# Fitting a nanobody to the strands and loops of a GRAM domain

How does a protein grip a surface where greasy side chains, charges and bare backbone lie side by side? It has to cover the hydrophobic patches without stranding the polar groups between them. Our target, a GRAM domain-containing protein from Paenibacillus pini, poses this problem across a site of strands and loops.

Target: MQMKTTGEILLTKPANLFRGMEAVGGKLKITGDRVIFNATRLNVQRDSLEIPMSDIQEVERRNTLRIVPNGITIKLRSGKEYRFVIKDRDQVIELIHNKIGK

Starting nanobody: DVQLVESGGGLVHPGGSLRLSCAASGRTSSLGSMGWFRQAPGKDREFVAAISLRSGNTYYADSVQGRFTISRDNDKNSVYLQMNSLKPEDTAVYYCAAVPYALVSDDSSFWFYWGRGTQVTVSS

Folding the sequences together gives this model.
């Protein structure tokens, strides 16, 4: 039986997660083995998203609508993509790349 | 670009009502959400209410839920904040804000366009 280790949070940034054409604000957190997003309490379903680093194929810069800076796309090996707008996106990209070997 | 102009602020007694207006001009067709933030002296700017210009969905801070109503008039590129049952704690400068996508967030740093603000004072 392998105990689940509570990951040390390496970085927390304000972020918006896109759900289609609508974005939901919250916090993006990076641990040694996961990217975690927790939506703000303005949503009825206070949804969270948890992405193991092992599932991530790539993270790329993407400016939404050419006028929305600080966008990233996290591409999973499954083909699924998550789009965020994040404060200080380069810091986030660098940390994720370090954890996935890029 | 986009300009936002607030109006309707003023002095009112506790329990009273005010209606704020925010008119947008410029490249307004690109806007996805508009909303209101407020800032009391010595405090951080805090979220009040927002409306998606595409869906009409509305969102409120807990402190104003049930007392304030945000609405829109897309033909006039305007949003309104009806403020009822006003309390001294509602005293603040109220800022209109907008962003070029539909956004559900209370974090002011993600809102792109801001008005200059309108003072609301609730005084006994």
């Amino acid at each position: 039986m392998q105990m689940k280790t509570t990951g040390e949070i390496l970085l927390t940034k304000p972020a918006n997660l896109f759900r289609g054409m609508e974005a939901v604000g919250g916090k993006l957190k990076i641990t040694g083995d996961r990217v975690i997003f927790n939506a703000t309490r303005l949503n009825v379903q206070r949804d969270s998203l948890e992405i193991p680093m092992s599932d991530i194929q790539e993270v790329e810069r993407r400016n939404t609508l050419r006028i929305v800076p600080n966008g990233i796309t996290i591409k999973l090996r499954s083909g699924k993509e998550y789009r965020f707008v994040i404060k200080d996106r380069d810091q986030v990209i660098e940390l994720i790349h370090n954890k996935i070997g890029k | 670009d986009v300009q936002l102009v607030e109006s309707g602020g003023g002095l009112v007694h506790p329990g009273g009502s005010l209606r704020l207006s925010c008119a947008a001009s410029g490249r307004t067709s690109s806007l996805g959400s508009m909303g209101w933030f407020r800032q009391a002296p010595g405090k951080d700017r805090e979220f009040v209410a927002a409306i998606s210009l595409r869906s009409g969905n509305t969102y409120y801070a807990d402190s104003v839920q049930g007392r304030f109503t945000i609405s829109r008039d897309n033909d006039k590129n305007s949003v309104y904040l009806q403020m009822n049952s006003l309390k001294p704690e509602d005293t603040a400068v109220y800022y209109c804000a907008a962003v070029p996508y539909a956004l559900v967030s209370d974090d002011s740093s993600f809102w792109f366009y801001w008005g200059r603000g309108t003072q609301v004072t609730v005084s006994s």

Nothing here has been tested at the bench: structures and effects on binding all come from computation. Residues are numbered sequentially along each chain, without an antibody numbering scheme.

The nanobody initially docks mostly through its third binding loop, CDR3, with help from CDR2 and the framework. Each candidate mutates the incumbent, the leading design at that point, and is compared with it. All mutations are in the nanobody.

## 1. N57R/F110M

Problem: What does N57R/F110M do, adding a charge to CDR2 and a flexible side chain to CDR3?

Solution: Predicted affinity rises, and this becomes the incumbent. M110 covers the target's P14, A15, N16 and V85 as phenylalanine did, but lets go of K87. Position 57 makes no lasting contact before or after, while the binder's D107 gains a salt bridge to target K27. Neither mutation can be credited alone.

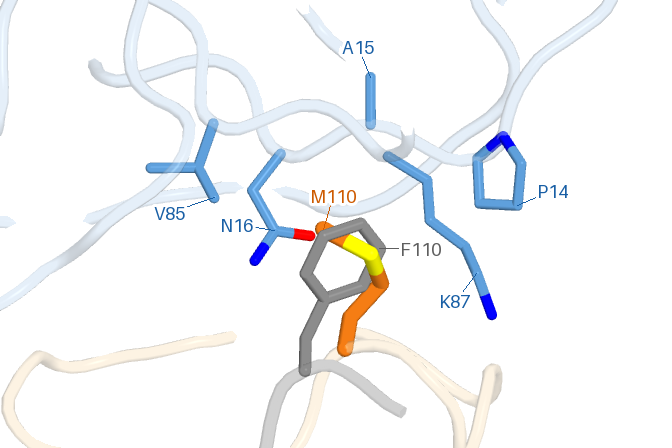
F110M beside target P14, A15, N16, V85 and K87, with the old side chain gray, the new one orange and target residues blue. Here and below, any dashes link polar atoms that lie close in one sampled model; the text goes by what most predictions agree on, which may be fewer bonds.

## 2. D106W/S109T

Problem: How does CDR3 respond to the added bulk of D106W/S109T?

Solution: Computed binding drops sharply, and the complex cannot be placed reliably. D106 rests against target L42, while S109 only grazes P14 and K87. Tryptophan might seem a natural partner for leucine, but it may not fit here.

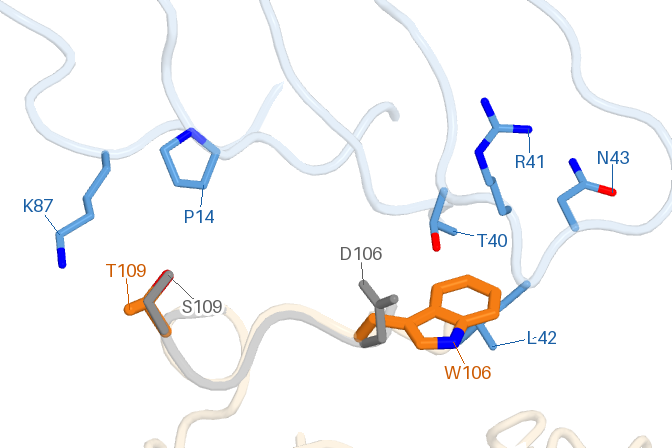
D106W/S109T laid onto the earlier pose, near target P14, T40, L42 and K87.

## 3. Y59L/S105N

Problem: What about Y59L/S105N, which removes a CDR2 ring and puts an amide in CDR3?

Solution: The pair is predicted to be severely damaging, leaving the docking uncertain. In the incumbent, Y59 just brushes target L42, and S105 skims N16, G25, T40 and L42. Such light contacts do not explain the loss.

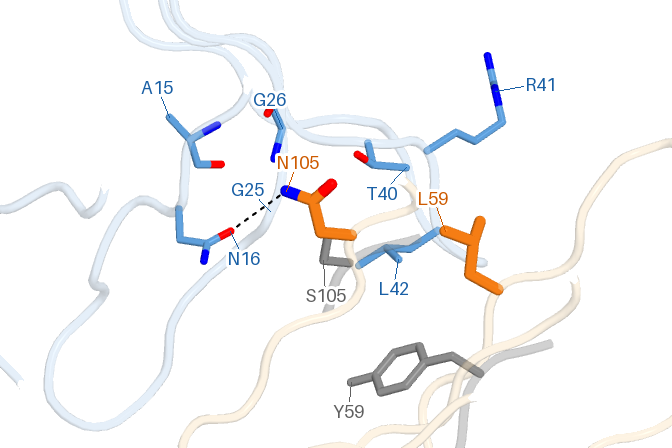
Y59L/S105N with target N16, G25, T40 and L42.

## 4. Y101L/M110T

Problem: Can CDR3 use the smaller side chains of Y101L/M110T?

Solution: The modelled interaction gets much weaker, with no dependable binding geometry. Y101 hydrogen-bonds to target N16 and nestles against F18, A23 and V68. Leucine offers neither ring nor hydroxyl, and threonine probably covers less of the P14 and V85 patch than M110.

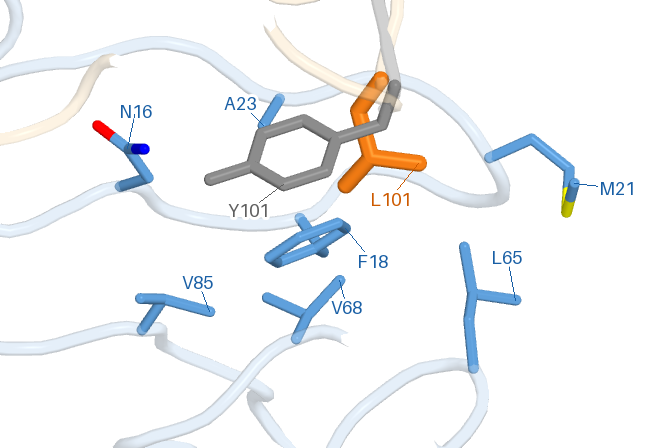
Y101L overlaid on the earlier pose, among target N16, F18, A23 and V68.

## 5. L103F/V104P

Problem: What follows when L103F/V104P puts two rings in mid-CDR3?

Solution: This candidate comes out far behind in the prediction, and its placement is unresolved. L103 lies against target N16 and A23. V104 touches L42 and pairs its backbone with those of A23 and G25. Proline lacks a backbone NH, which could disrupt that pairing.

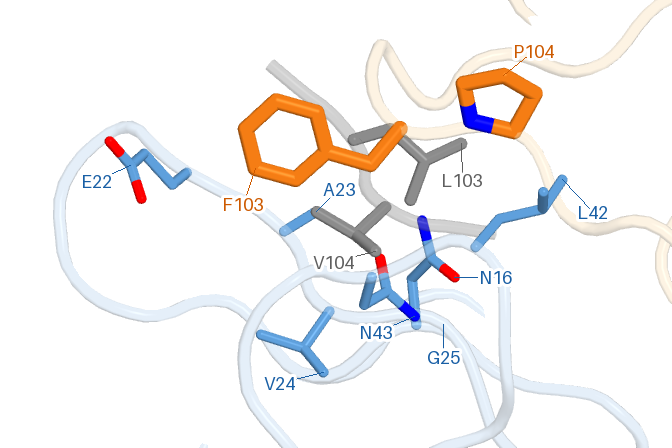
L103F/V104P alongside target N16, A23, G25 and L42.

## 6. L103F/V104I

Problem: And L103F/V104I, with isoleucine beside the same phenylalanine?

Solution: Predicted affinity again falls steeply, without a trustworthy complex. Isoleucine keeps the backbone NH, so proline's chemistry cannot explain both results. The shared L103F may crowd target N16 and A23, though position 104 could also be sensitive to shape.

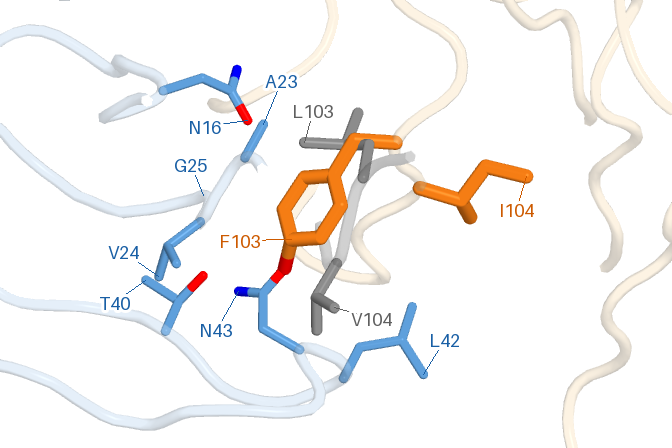
L103F/V104I near target N16, A23, G25 and L42.

## 7. Y101L/S109R

Problem: How does Y101L/S109R fare, combining leucine with a new positive charge?

Solution: Computed binding goes down heavily, and no clear docking emerges. Suspicion falls again on losing the tyrosine that spans target N16, F18 and V68. Arginine at 109 might also be repelled by nearby target K87.

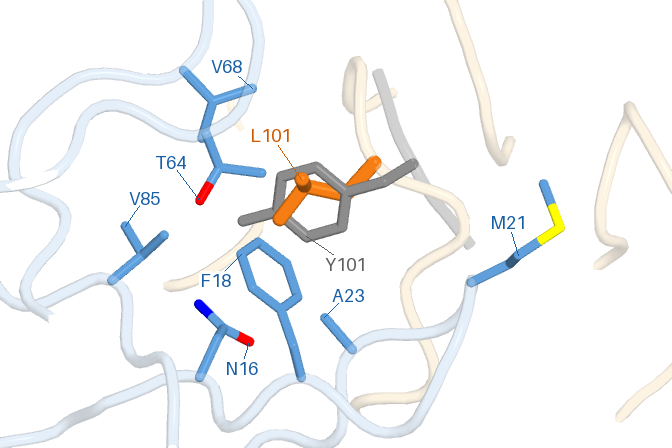
Y101L amid target N16, F18, A23 and V68.

## 8. R54G/S105V/D106Y/F112P

Problem: What comes of R54G/S105V/D106Y/F112P, reshaping both CDR2 and CDR3?

Solution: The modelled interaction weakens greatly, and the binder's position is in doubt. R54 and S105 touch the target only lightly, but D106 meets its L42 and F112 covers its V68 and P69. Glycine and proline also alter backbone flexibility, so the possible causes are many.

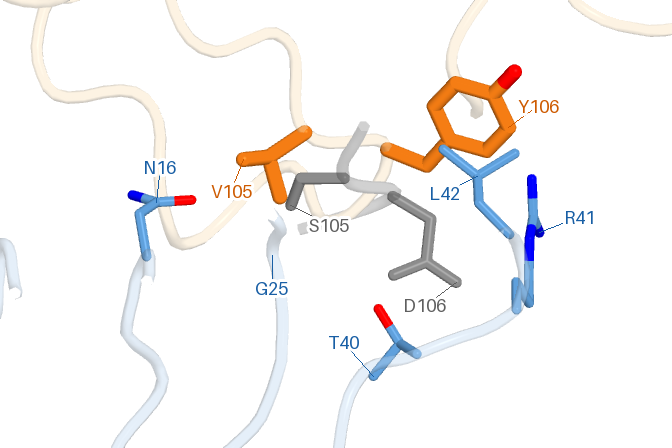
S105V and D106Y with target N16, G25, T40 and L42.

## 9. S105D/F112W

Problem: Does S105D/F112W, an acid and a larger aromatic, suit CDR3?

Solution: It is predicted to be highly damaging, with no reliable fit. Tryptophan may be too broad for target V68 and P69, where F112 sits. Replacing S105 with aspartate could also bury an unpaired charge near N16 and G25.

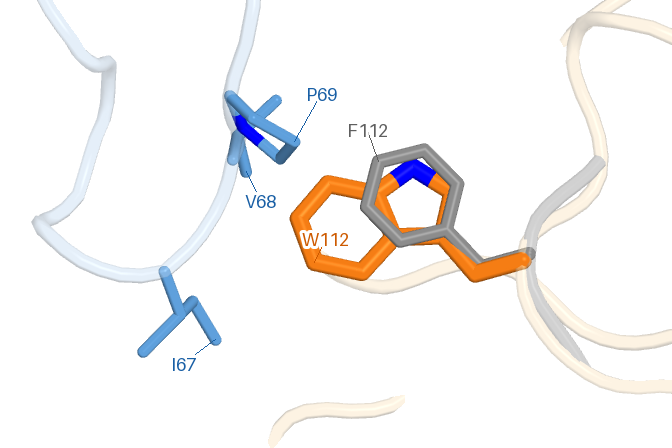
F112W superimposed on the earlier pose, by target I67, V68 and P69.

## 10. S30T/S52L

Problem: What happens when S30T/S52L enlarges serines in CDR1 and CDR2?

Solution: The candidate comes out ahead in the prediction and takes over as incumbent. Neither serine held a contact. Now T30 reaches target I67, L52 leans on E22, and the binder's Y59 settles against L42. The added carbon plausibly fills space at the rim of the interface.

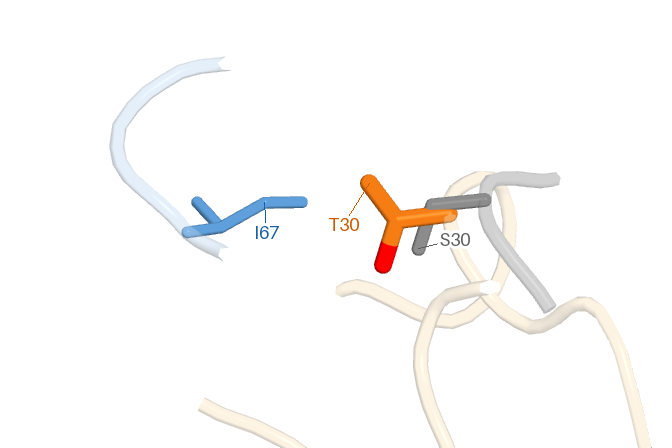
S30T next to target I67.

## 11. D106S/M110G

Problem: What is the effect of trimming CDR3 with D106S/M110G?

Solution: Predicted affinity falls a long way. In this incumbent, D106 hydrogen-bonds to target T40 and touches L42; serine holds neither. G110 trades methionine's broad coverage for a backbone hydrogen bond to N16. The binder shifts and its F112 leaves target P69, suggesting that the lost side chains help seat the loop.

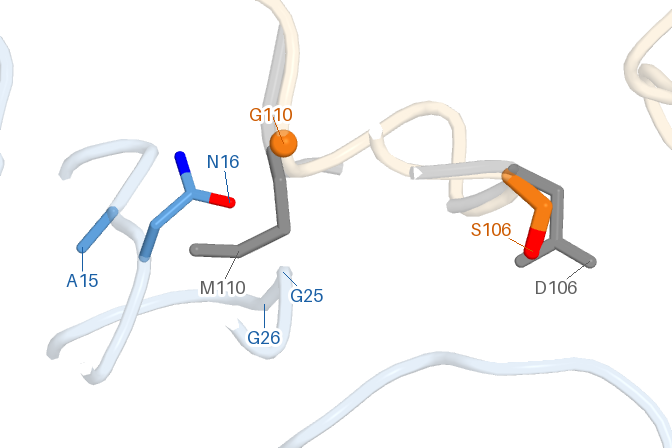
D106S/M110G, with the old binder laid onto the new pose, near target A15, N16, G25 and G26.

## 12. R57K/A102T/L103R/D106N

Problem: How does R57K/A102T/L103R/D106N, a polar reworking of CDR2 and CDR3, perform?

Solution: Computed binding plunges, and the arrangement becomes uncertain. R57 by now forms a salt bridge with target E22, and D106 bonds to T40. A102 and L103 both lie close against target A23, where bigger polar groups may be hard to accommodate.

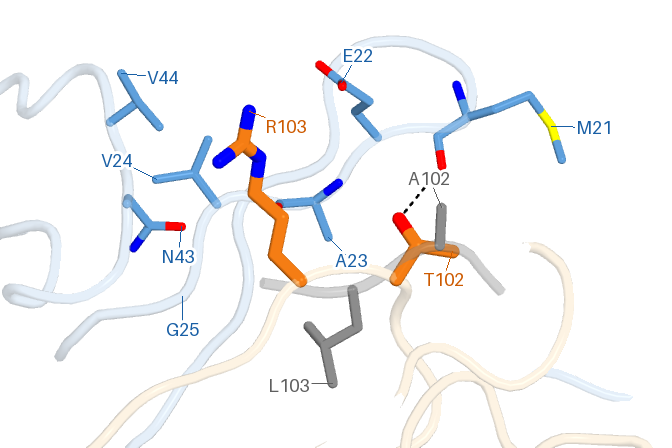
A102T and L103R beside target E22, A23 and G25.

## 13. D106Y/S109Q

Problem: Is there room in CDR3 for D106Y/S109Q?

Solution: The modelled interaction is far weaker, with no convincing placement. Tyrosine removes the carboxylate that bonds to target T40, and glutamine lengthens a residue that only skirts P14 and K87. Position 106 is a recurring suspect, though never changed alone.

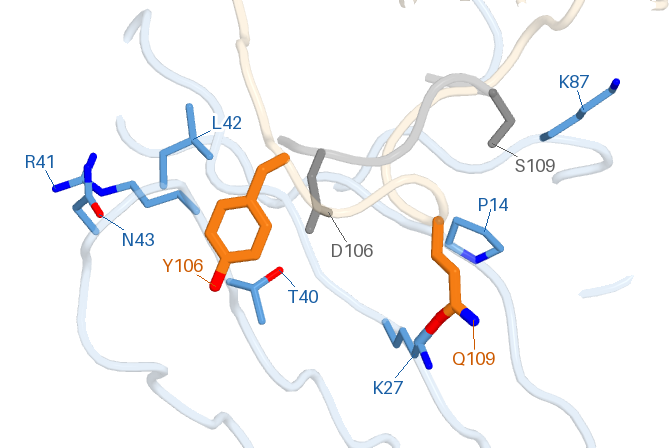
D106Y/S109Q with target P14, T40, L42 and K87.

## 14. A102G/S105N/F112M/Y113F

Problem: What results from A102G/S105N/F112M/Y113F, spread along CDR3?

Solution: The set is predicted to be advantageous and becomes the incumbent. N105 turns serine's glancing touch into a hydrogen bond to target N16 and contact with G25. G102 keeps the backbone bond to A23 but leaves E22, M112 retains P69, and position 113 stays off the target.

The binder also gives up F47's contact with L42, R57's salt bridge to E22 and D106's bond to T40. The new amide may compensate, but its effect is not isolated. Since S105N also appeared in candidate 3, that loss probably reflects Y59L or the different background.

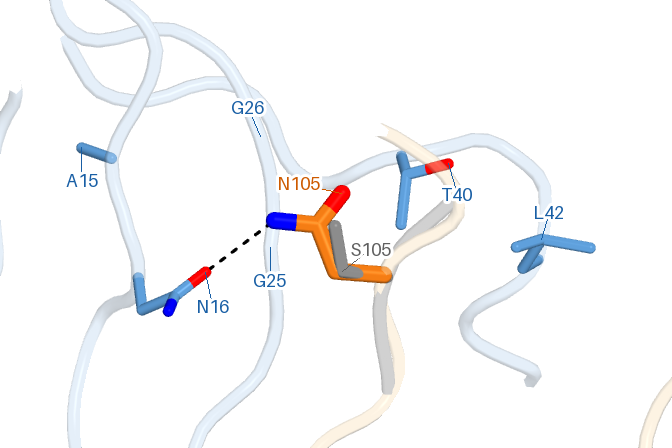
S105N among target A15, N16, G25 and G26.

## 15. G102A/V104L

Problem: What does G102A/V104L achieve by adding a carbon at each of two CDR3 positions?

Solution: Predicted affinity falls. Yet A102 regains target E22, L104 reaches N43 as well as L42, and the backbone bonds survive. The contacts do not account for the decline; touching more of the target need not mean fitting it better.

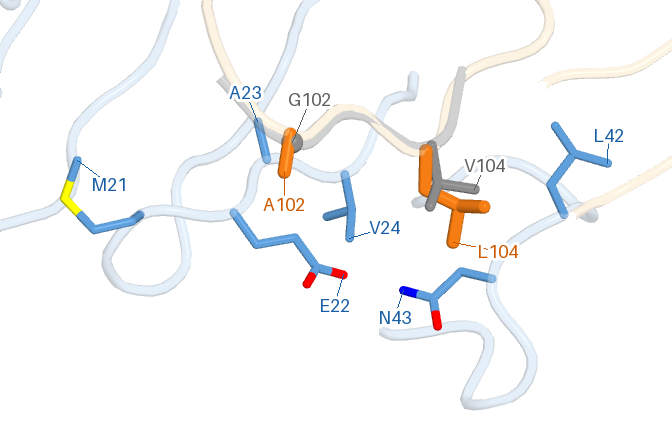
G102A/V104L against target E22, A23, L42 and N43.

## 16. Y101T/D106N

Problem: Can the hydroxyl and amide of Y101T/D106N stand in for tyrosine and aspartate?

Solution: This one lands far behind in the prediction. T101 keeps target V68 but loses N16, F18 and A23, while N106 adds T40 to its L42 contact. The binder's F47 regains L42, and N105 bonds to the target backbone at A15 and G26. However, V104 loses L42 and its bond to A23, and M110 leaves N16. Tyrosine's reach seems to help hold the loop in register.

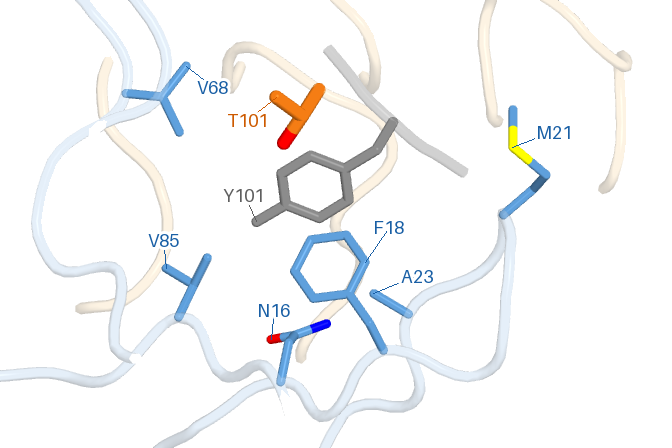
Y101T facing target N16, F18, A23 and V68.

## 17. R27M/Y101S/G102L/N105L

Problem: Where does R27M/Y101S/G102L/N105L, altering CDR1 and CDR3, lead?

Solution: Computed binding goes down drastically, and the docking is unreliable. Binder R27 only brushes target I67, so the other changes are likelier causes. Both Y101 and N105 lose the groups that bond to target N16, and leucine at 102 may crowd the backbone pairing with A23.

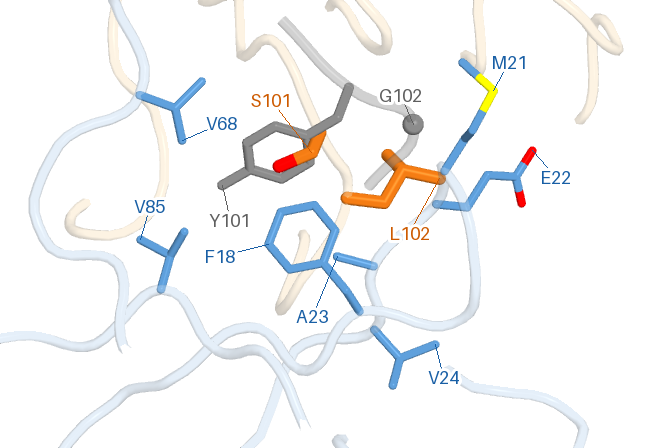
Y101S and G102L set onto the earlier pose, near target F18, E22, A23 and V68.

## 18. L52V/Y59F/P100L/D106N

Problem: How do CDR2 and CDR3 take L52V/Y59F/P100L/D106N?

Solution: The combination is predicted to be very damaging, with no well-defined complex. Every replaced residue touches the target: L52 at E22, Y59 and D106 at L42, and P100 at I67 and V68. Losing proline may also loosen the loop just before Y101.

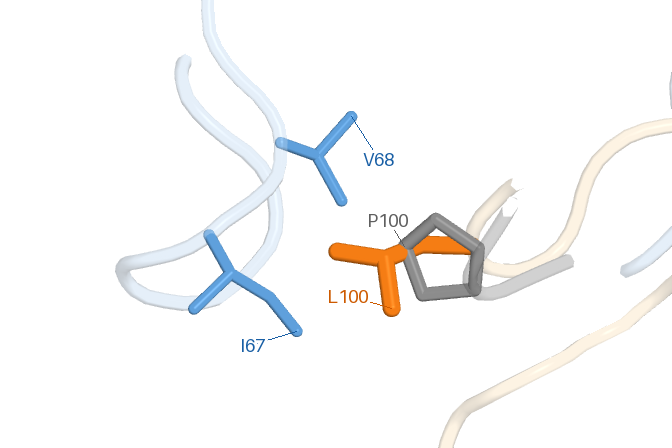
P100L placed on the earlier pose, beside target I67 and V68.

## 19. L52S/D106S

Problem: What if L52S/D106S puts serine in both CDR2 and CDR3?

Solution: The modelled interaction gets markedly weaker. S52 no longer reaches target E22, and S106 gives up L42, merely grazing T40. The binder's D107 picks up P14, but V104 loses its backbone bond to A23. These side chains may help brace the central pairing.

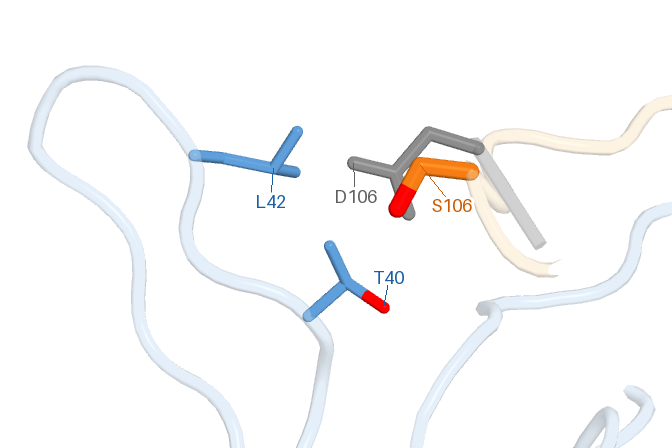
D106S near target T40 and L42.

## What this target wants

The best design is candidate 14, which carries S30T/S52L/N57R/A102G/S105N/F110M/F112M/Y113F. Its predicted binding is far stronger than the starting nanobody's, and its interface is modelled with confidence.

Final nanobody: DVQLVESGGGLVHPGGSLRLSCAASGRTSTLGSMGWFRQAPGKDREFVAAILLRSGRTYYADSVQGRFTISRDNDKNSVYLQMNSLKPEDTAVYYCAAVPYGLVNDDSSMWMFWGRGTQVTVSS

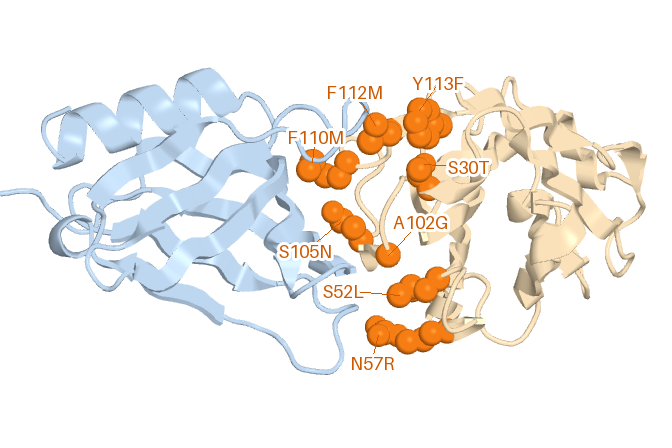
The final complex, with the target pale blue, the binder pale orange and side chains that differ from the start as orange spheres.

The predictions favor a CDR3 whose backbone pairs with target A23 and G25, using a small residue at 102, leucine at 103 and valine at 104. They favor tyrosine at 101, whose ring covers target F18 and V68 while the residue also bonds to N16. Asparagine at 105 gives N16 another partner, and aspartate at 107 matches target K27.

Around this core, the preferred contacts come from moderately sized side chains. M110 covers target P14 and V85, M112 meets P69, and P100 and T30 meet I67. L52 rests on target E22, while Y59 and D106 flank L42.

Every candidate replacing Y101, L103, V104 or D106 loses ground in the prediction, as do those shrinking M110 or L52 or enlarging S109. Those changes are the ones to avoid first, bearing in mind that each was tried only alongside others.